Improving a minibinder against a Hahella DUF4279 protein

The target is a DUF4279 domain-containing protein from an unclassified Hahella, and the sequence used here may be one domain of it.

Target sequence: MEEGYYFCYMVSLRIIGDIEHFDEITKVVGVKPTYSHKKGDKRSPRSKPFERDVWIYKPEIDEHKPLAEHLDSLWATVSANVENIKALKEKLKVDIFCGYRSDCDHAGFDVPYQSLTIFQALEVPFSVSVIVIRPD

The site combines several beta strands, which offer nonpolar side chains and backbone hydrogen-bonding groups, with loops rich in charged residues. The binder is a helical miniprotein of 65 residues.

Starting binder sequence: SRAFEDVLKEASSFLREKLGMPVEWFLNDPRALLKLAKIIIKYEEEFSEEAVEFARRLKEELESR

This is the structural model for those sequences.
Amino acid sequence: MEEGYYFCYMVSLRIIGDIEHFDEITKVVGVKPTYSHKKGDKRSPRSKPFERDVWIYKPEIDEHKPLAEHLDSLWATVSANVENIKALKEKLKVDIFCGYRSDCDHAGFDVPYQSLTIFQALEVPFSVSVIVIRPD
Amino acid sequence: SRAFEDVLKEASSFLREKLGMPVEWFLNDPRALLKLAKIIIKYEEEFSEEAVEFARRLKEELESR
Repeated sequence: MEEGYYFCYMVSLRIIGDIEHFDEITKVVGVKPTYSHKKGDKRSPRSKPFERDVWIYKPEIDEHKPLAEHLDSLWATVSANVENIKALKEKLKVDIFCGYRSDCDHAGFDVPYQSLTIFQALEVPFSVSVIVIRPD
Repeated sequence: SRAFEDVLKEASSFLREKLGMPVEWFLNDPRALLKLAKIIIKYEEEFSEEAVEFARRLKEELESR
């Protein structure tokens, strides 16, 4: 039985579209993807084929650590390659997804302004996907 | 069970791609699991028929509690 509220965070850099050579994306970003799939492949043999290529990198940070730590890790990983990553936006979708999970329906989170640098540098939105499960 | 594991593989792929979330966030609470079932049903075109059928049964079981 939980005695308190439960908070989890996640951050991922996503590159989506028509990716002819995944190795080129990996070289541009400077790290291997933690998840990828190719257009035309299937989640399972009987599912619909994927509509687009997807390349995703997620920093390996404890999910209970604040969102800022996930963002700082991602920034430290990709900051040297920002201009090359931005150039991908000419043909591909580049964004950052933040995930937030909580069992408290009246809470939120804050992010120190210093940890928001990656959004300005890559010129991408601060996007948050949320799941909240009420305890009762 | 093996069927549940297959559904979780499809869901993990979908959640990571579309919502930036790991499937594990839905597994520790019956109400979170209910939300997962509802997501699979809502986006049924992204999932196999078997996964959708499993999600519908799971939803019915969880709502009957």

Every structure here is computed, and every effect on binding is a prediction drawn from the modelled interface, with nothing measured.

In the starting design, the binder's helix 1 lies against target Y35, H37, R43 and S44. W25 in helix 2 rests on the strands around target M10 and G99, helix 3 meets target I131 and I133, and the start of helix 4 reaches target R46. Each variant is made from the best design so far, called the current lead, and is compared with it. Mutations always refer to the binder.

Variant 1. E17W, in helix 1, scores below the starting design. The glutamate forms a salt bridge with target R43, lies against H37 and V54, and makes a backbone hydrogen bond with target R14. Tryptophan is bulky and cannot pair with arginine by charge, which may explain the loss. The variant has no reliably predicted placement, so its new contacts are unknown.

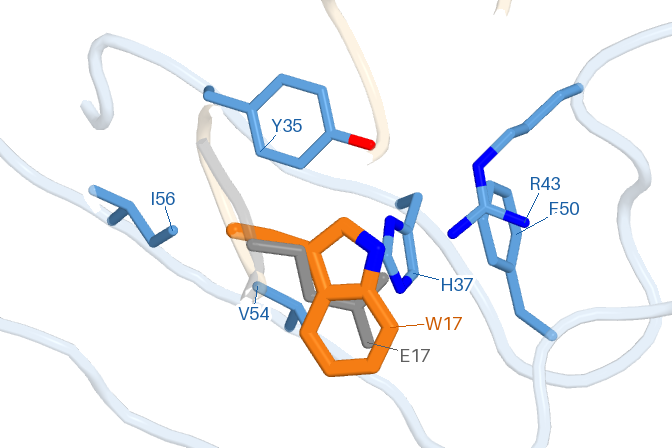
E17W beside target H37, R43 and V54, with the old side chain gray, the new one orange and target residues blue. Only one of the repeated predictions is pictured each time, with dashes for its possible hydrogen bonds; the text counts only contacts that most of the models share.

Variant 2. F14N/R31H is a far poorer predicted binder than the current lead. F14 in helix 1 rests on target R43, while R31 in helix 3 runs along target R134 to D136 and hydrogen-bonds to the R134 backbone. Asparagine gives up a flat aromatic face, and histidine has less reach than arginine. Either could matter, but the modelled complex is too uncertain to say.

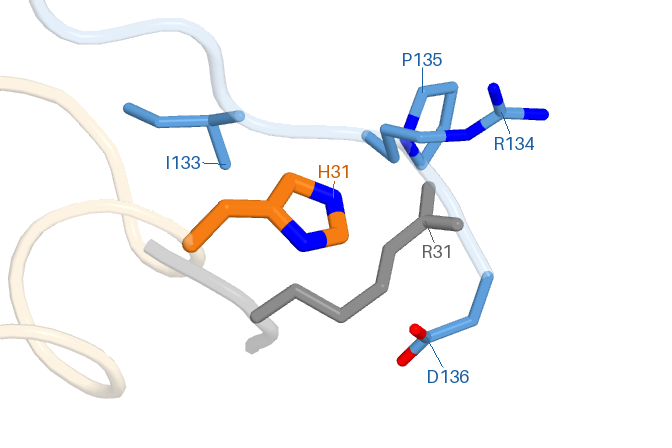
R31H beside target I133, R134, P135 and D136.

Variant 3. K18W/W25S is computed to be unfavorable. Replacing K18 in helix 1 removes a positive charge near target R52, which might ease repulsion. However, W25 covers target C8 to M10 and G99 to R101 and hydrogen-bonds to E63, and serine is too small to fill that space. This loss is the likelier cause, though the variant yields no dependable arrangement to inspect.

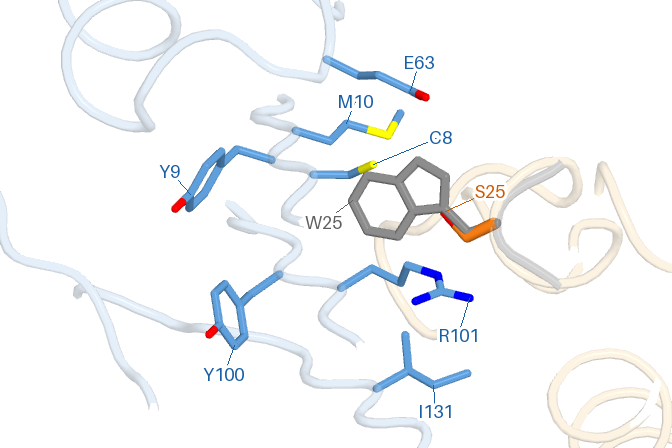
W25S, overlaid on the earlier design's pose, among target C8, M10, E63 and R101.

Variant 4. R16L/D29M/R31Y/A32Y scores far below the current lead. Before mutation, R16 leans on target Y35, R31 holds the target's C-terminal loop and A32 sits against target I133, while loop residue D29 makes little contact. Three charges disappear, and tyrosine may be too large for the alanine's place. With the new placement unresolved, no single mutation can be blamed.

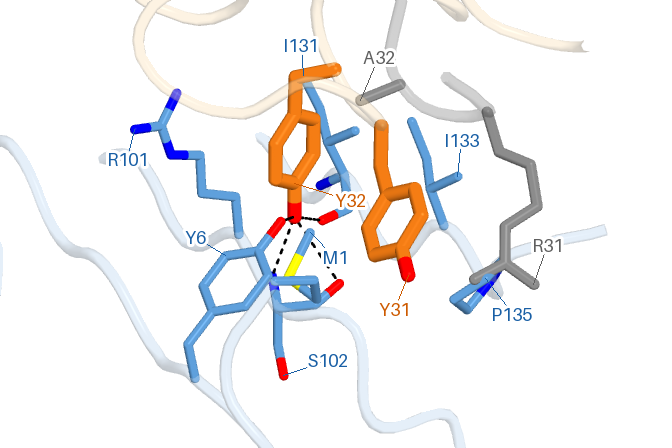
A32Y and R31Y near target R101, I131, I133 and P135.

Variant 5. R16K/L19K, both in helix 1, gives a better predicted binder and becomes the current lead. K16 lies on target Y35 as the arginine did, and K19 keeps the backbone hydrogen bond to target S129. Elsewhere, binder R31 loses its hydrogen bond to the backbone of target R134. These contacts do not explain the gain.

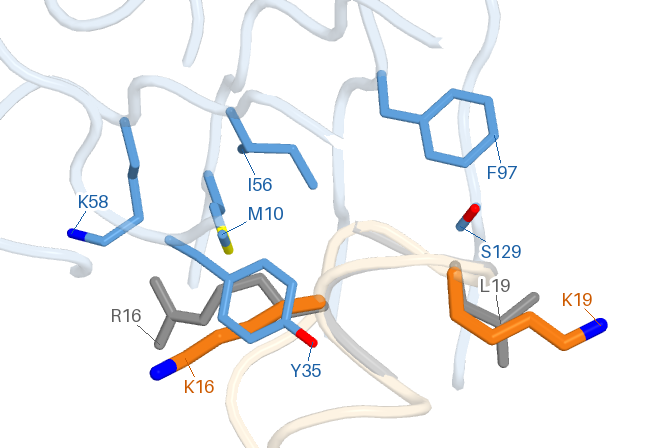
R16K and L19K with target Y35, F97 and S129.

Variant 6. E10A/F14S/E45D/E46D is computed to be strongly unfavorable. E10 and F14 in helix 1 and E46 in a loop converge on target R43, with E46 forming a salt bridge and E10 also hydrogen-bonding to target S44. E45 only grazes target K48. Shortening all four side chains plausibly loosens the hold on this basic loop, and the prediction settles on no clear complex.

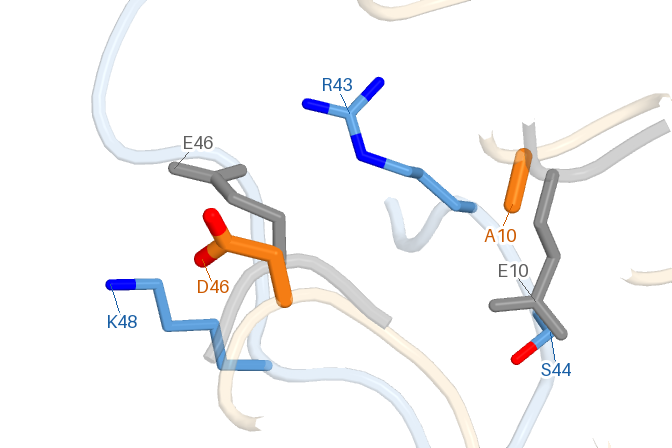
E10A and E46D, overlaid on the earlier design's pose, near target R43, S44 and K48.

Variant 7. With S13D/K16F/W25E/R31F, the design scores far below the current lead. S13 in helix 1 hydrogen-bonds to target Y35 and R43, K16 touches the same tyrosine, and R31 now bonds to the backbone of target D136. Glutamate at 25 would replace a broad ring with a negative charge near target E63. That is a plausible cause, but it is one change of four, and the new contacts are uncertain.

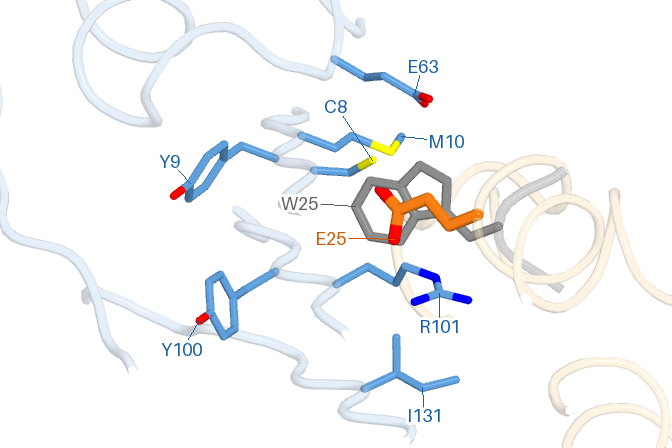
W25E, overlaid on the earlier design's pose, among target M10, E63 and R101.

Variant 8. K18Y/R31M/A32P/K35R is a much poorer predicted binder. K18 is peripheral, whereas R31, A32 and K35 form the face that helix 3 presents to target I131, I133 and D136. Methionine lacks arginine's hydrogen-bond donors, and proline may distort the helix. Both ideas remain inferences, since the variant cannot be positioned reliably.

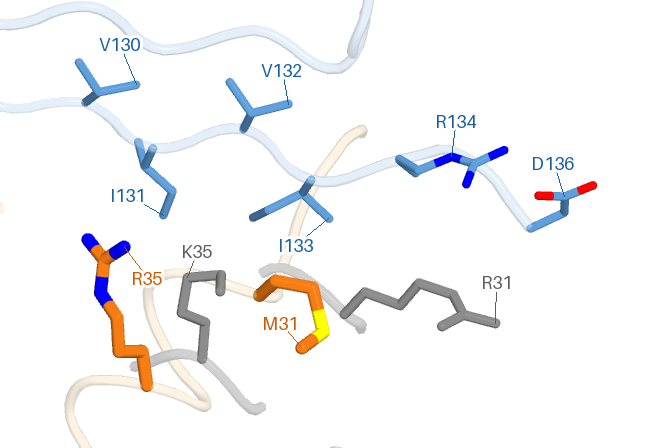
R31M and K35R, overlaid on the earlier design's pose, along target I131, I133 and D136.

Variant 9. N28D, in the loop after helix 2, scores about level with the current lead and is not kept. A hydrogen bond to target R101 becomes a salt bridge, and binder R31 regains its bond to the backbone of target R134. A new charge pair need not help, perhaps because its attraction is offset by the cost of displacing water.

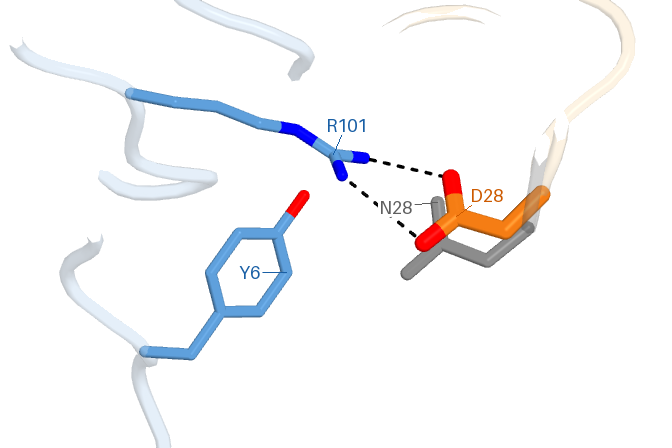
N28D beside target Y6 and R101.

Variant 10. W25R is computed to be highly unfavorable. This single mutation isolates the tryptophan that spans the strands around target M10 and G99. Arginine could in principle pair with target E63, but it lacks the wide nonpolar ring and would bring positive charge near target R101. No convincing complex emerges, suggesting that this patch needs the ring's shape and surface.

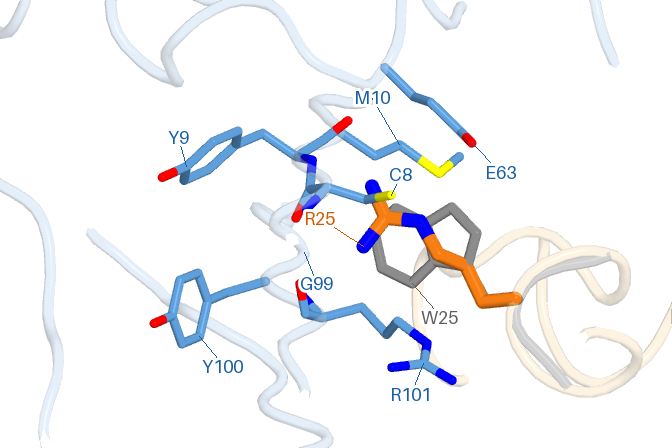
W25R, overlaid on the earlier design's pose, among target M10, E63, G99 and R101.

Variant 11. E49P, at the start of helix 4, scores above the current lead and is carried forward. The glutamate has no consistent partner, whereas proline rests against target R46, and binder E46 gains a salt bridge to target K48. Proline is well tolerated in a helix's first turn, so it may both add contact and steady the preceding loop.

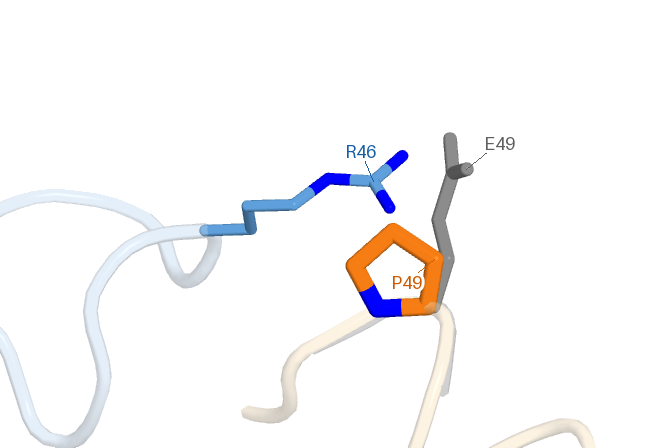
E49P beside target R46.

Variant 12. M21L/F26A/N28F/P49F makes a far poorer predicted binder. Loop residue M21 lies along target S129 to I131, F26 in helix 2 also covers target I131, and P49 meets target R46. N28 has no stable contact in this lead. Thinning the nonpolar cover or losing the proline could each be costly, but the variant's placement is too doubtful to tell.

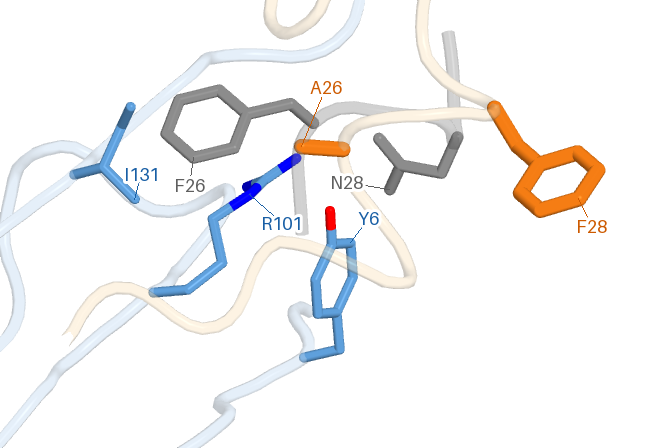
N28F and F26A, overlaid on the earlier design's pose, near target Y6, R101 and I131.

Variant 13. K19F/P22E scores far below the current lead. F19 retains the backbone bond to target S129, while E22, in the loop before helix 2, keeps the proline's contact with target M10 and also touches K58. Binder S13 loses its hydrogen bond to target Y35, although S13, K16 and A32 gain other contacts. Helix 1 may have shifted, but the contacts do not clearly account for so large a drop.

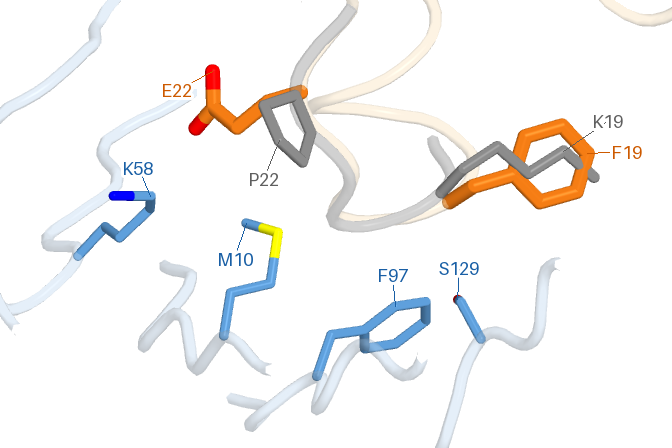
K19F and P22E with target M10, K58, F97 and S129.

Variant 14. K18W/K35I/S48W/E50Y is computed to be very unfavorable. K18 hardly reaches the target, but the long chain of K35 lies across target I131 and I133. S48 and E50 both touch target R46, with E50 forming a salt bridge. Isoleucine shortens the reach, tryptophan at 48 may crowd the loop, and tyrosine removes the charge pair. No trustworthy structure is available to separate these effects.

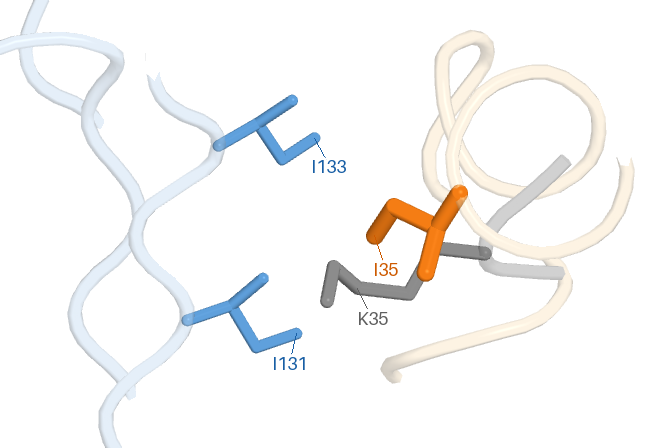
K35I beside target I131 and I133.

Variant 15. P22E/N28D/D29S/A32G is a better predicted binder, and all four mutations pass into the current lead. E22 trades contact with target M10 for a salt bridge to K58, and D28 forms another with target R101. S29 and G32 remain marginal, while M21 and W25 lose contact with target V130 and Y100, respectively. The charge pairs may help together, but neither can take the credit: N28D alone changes little in variant 9, and P22E appears without its salt bridge in the much poorer variant 13.

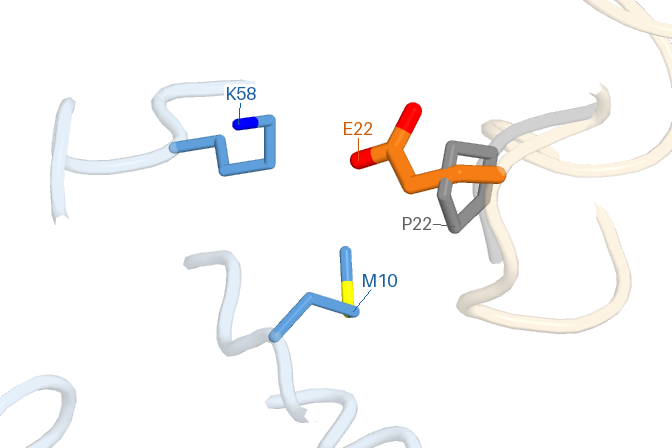
P22E beside target M10 and K58.

Variant 16. K16W/G20M/D28E/R31K scores far below the current lead. W16 leaves target Y35 for M10, T34, I56 and K58, and M20, replacing a loop glycine with little contact, presses on target M10, S12 and F97. K31 keeps the salt bridge to target D136. E28 hydrogen-bonds to target Y6, but loses the R101 pairing and approaches the like-charged target E63. Repulsion or loop strain may outweigh the added packing.

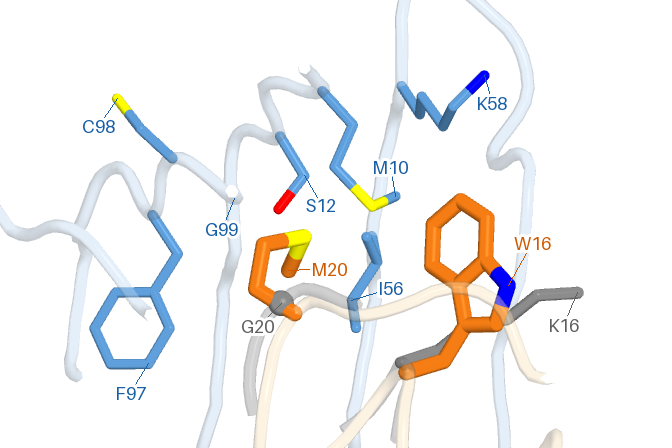
G20M and K16W among target M10, S12, I56, K58 and F97.

Variant 17. F14L is a far poorer predicted binder than the current lead. The phenylalanine lies against target R43, and with leucine the binder no longer finds a well-defined position. Because leucine is also nonpolar, the result suggests that the flat aromatic ring matters, perhaps through a cation–pi interaction with the arginine.

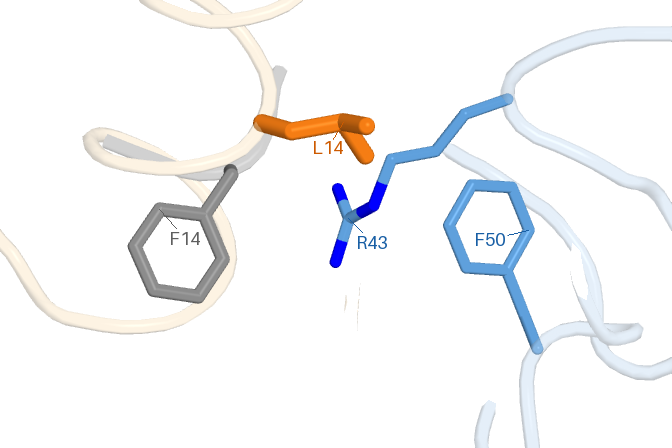
F14L, overlaid on the earlier design's pose, beside target R43 and F50.

The best design overall is variant 15, which carries R16K/L19K/P22E/N28D/D29S/A32G/E49P. It scores far above the starting design, and its interface is predicted with confidence.

Final binder sequence: SRAFEDVLKEASSFLKEKKGMEVEWFLDSPRGLLKLAKIIIKYEEEFSPEAVEFARRLKEELESR

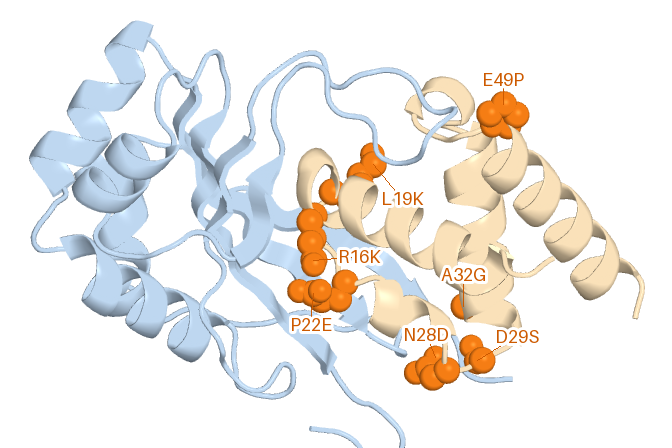
The final complex, with the target pale blue, the binder pale orange and side chains that differ from the start as orange spheres.

The predictions favor a binder with tryptophan at 25, spanning the strands around target M10 and G99, and with phenylalanine at 14 and glutamate at 17 engaging target R43. Single mutations support each of these choices, as well as proline at 49 against target R46.

Other preferences rest on grouped mutations and modelled contacts, so they are less certain. The best design keeps a small hydrogen-bonding serine at 13, and uses M21, F26 and the hydrocarbon part of K35 to cover target I131 and I133. Its acidic side chains face the target's basic ones: E22 pairs with K58, D28 with R101, E46 with R43 and K48, and E50 with R46. Binder R31 supplies the reverse pairing with target D136.

The predictions disfavor small or charged residues at 25, loss of the ring at 14, and tryptophan in place of the acid at 17. Every variant that introduces a new phenylalanine, tyrosine or tryptophan scores below its lead, though usually alongside other mutations. Overall, they favor preserving the existing aromatic anchors and matching charges around them over adding bulk.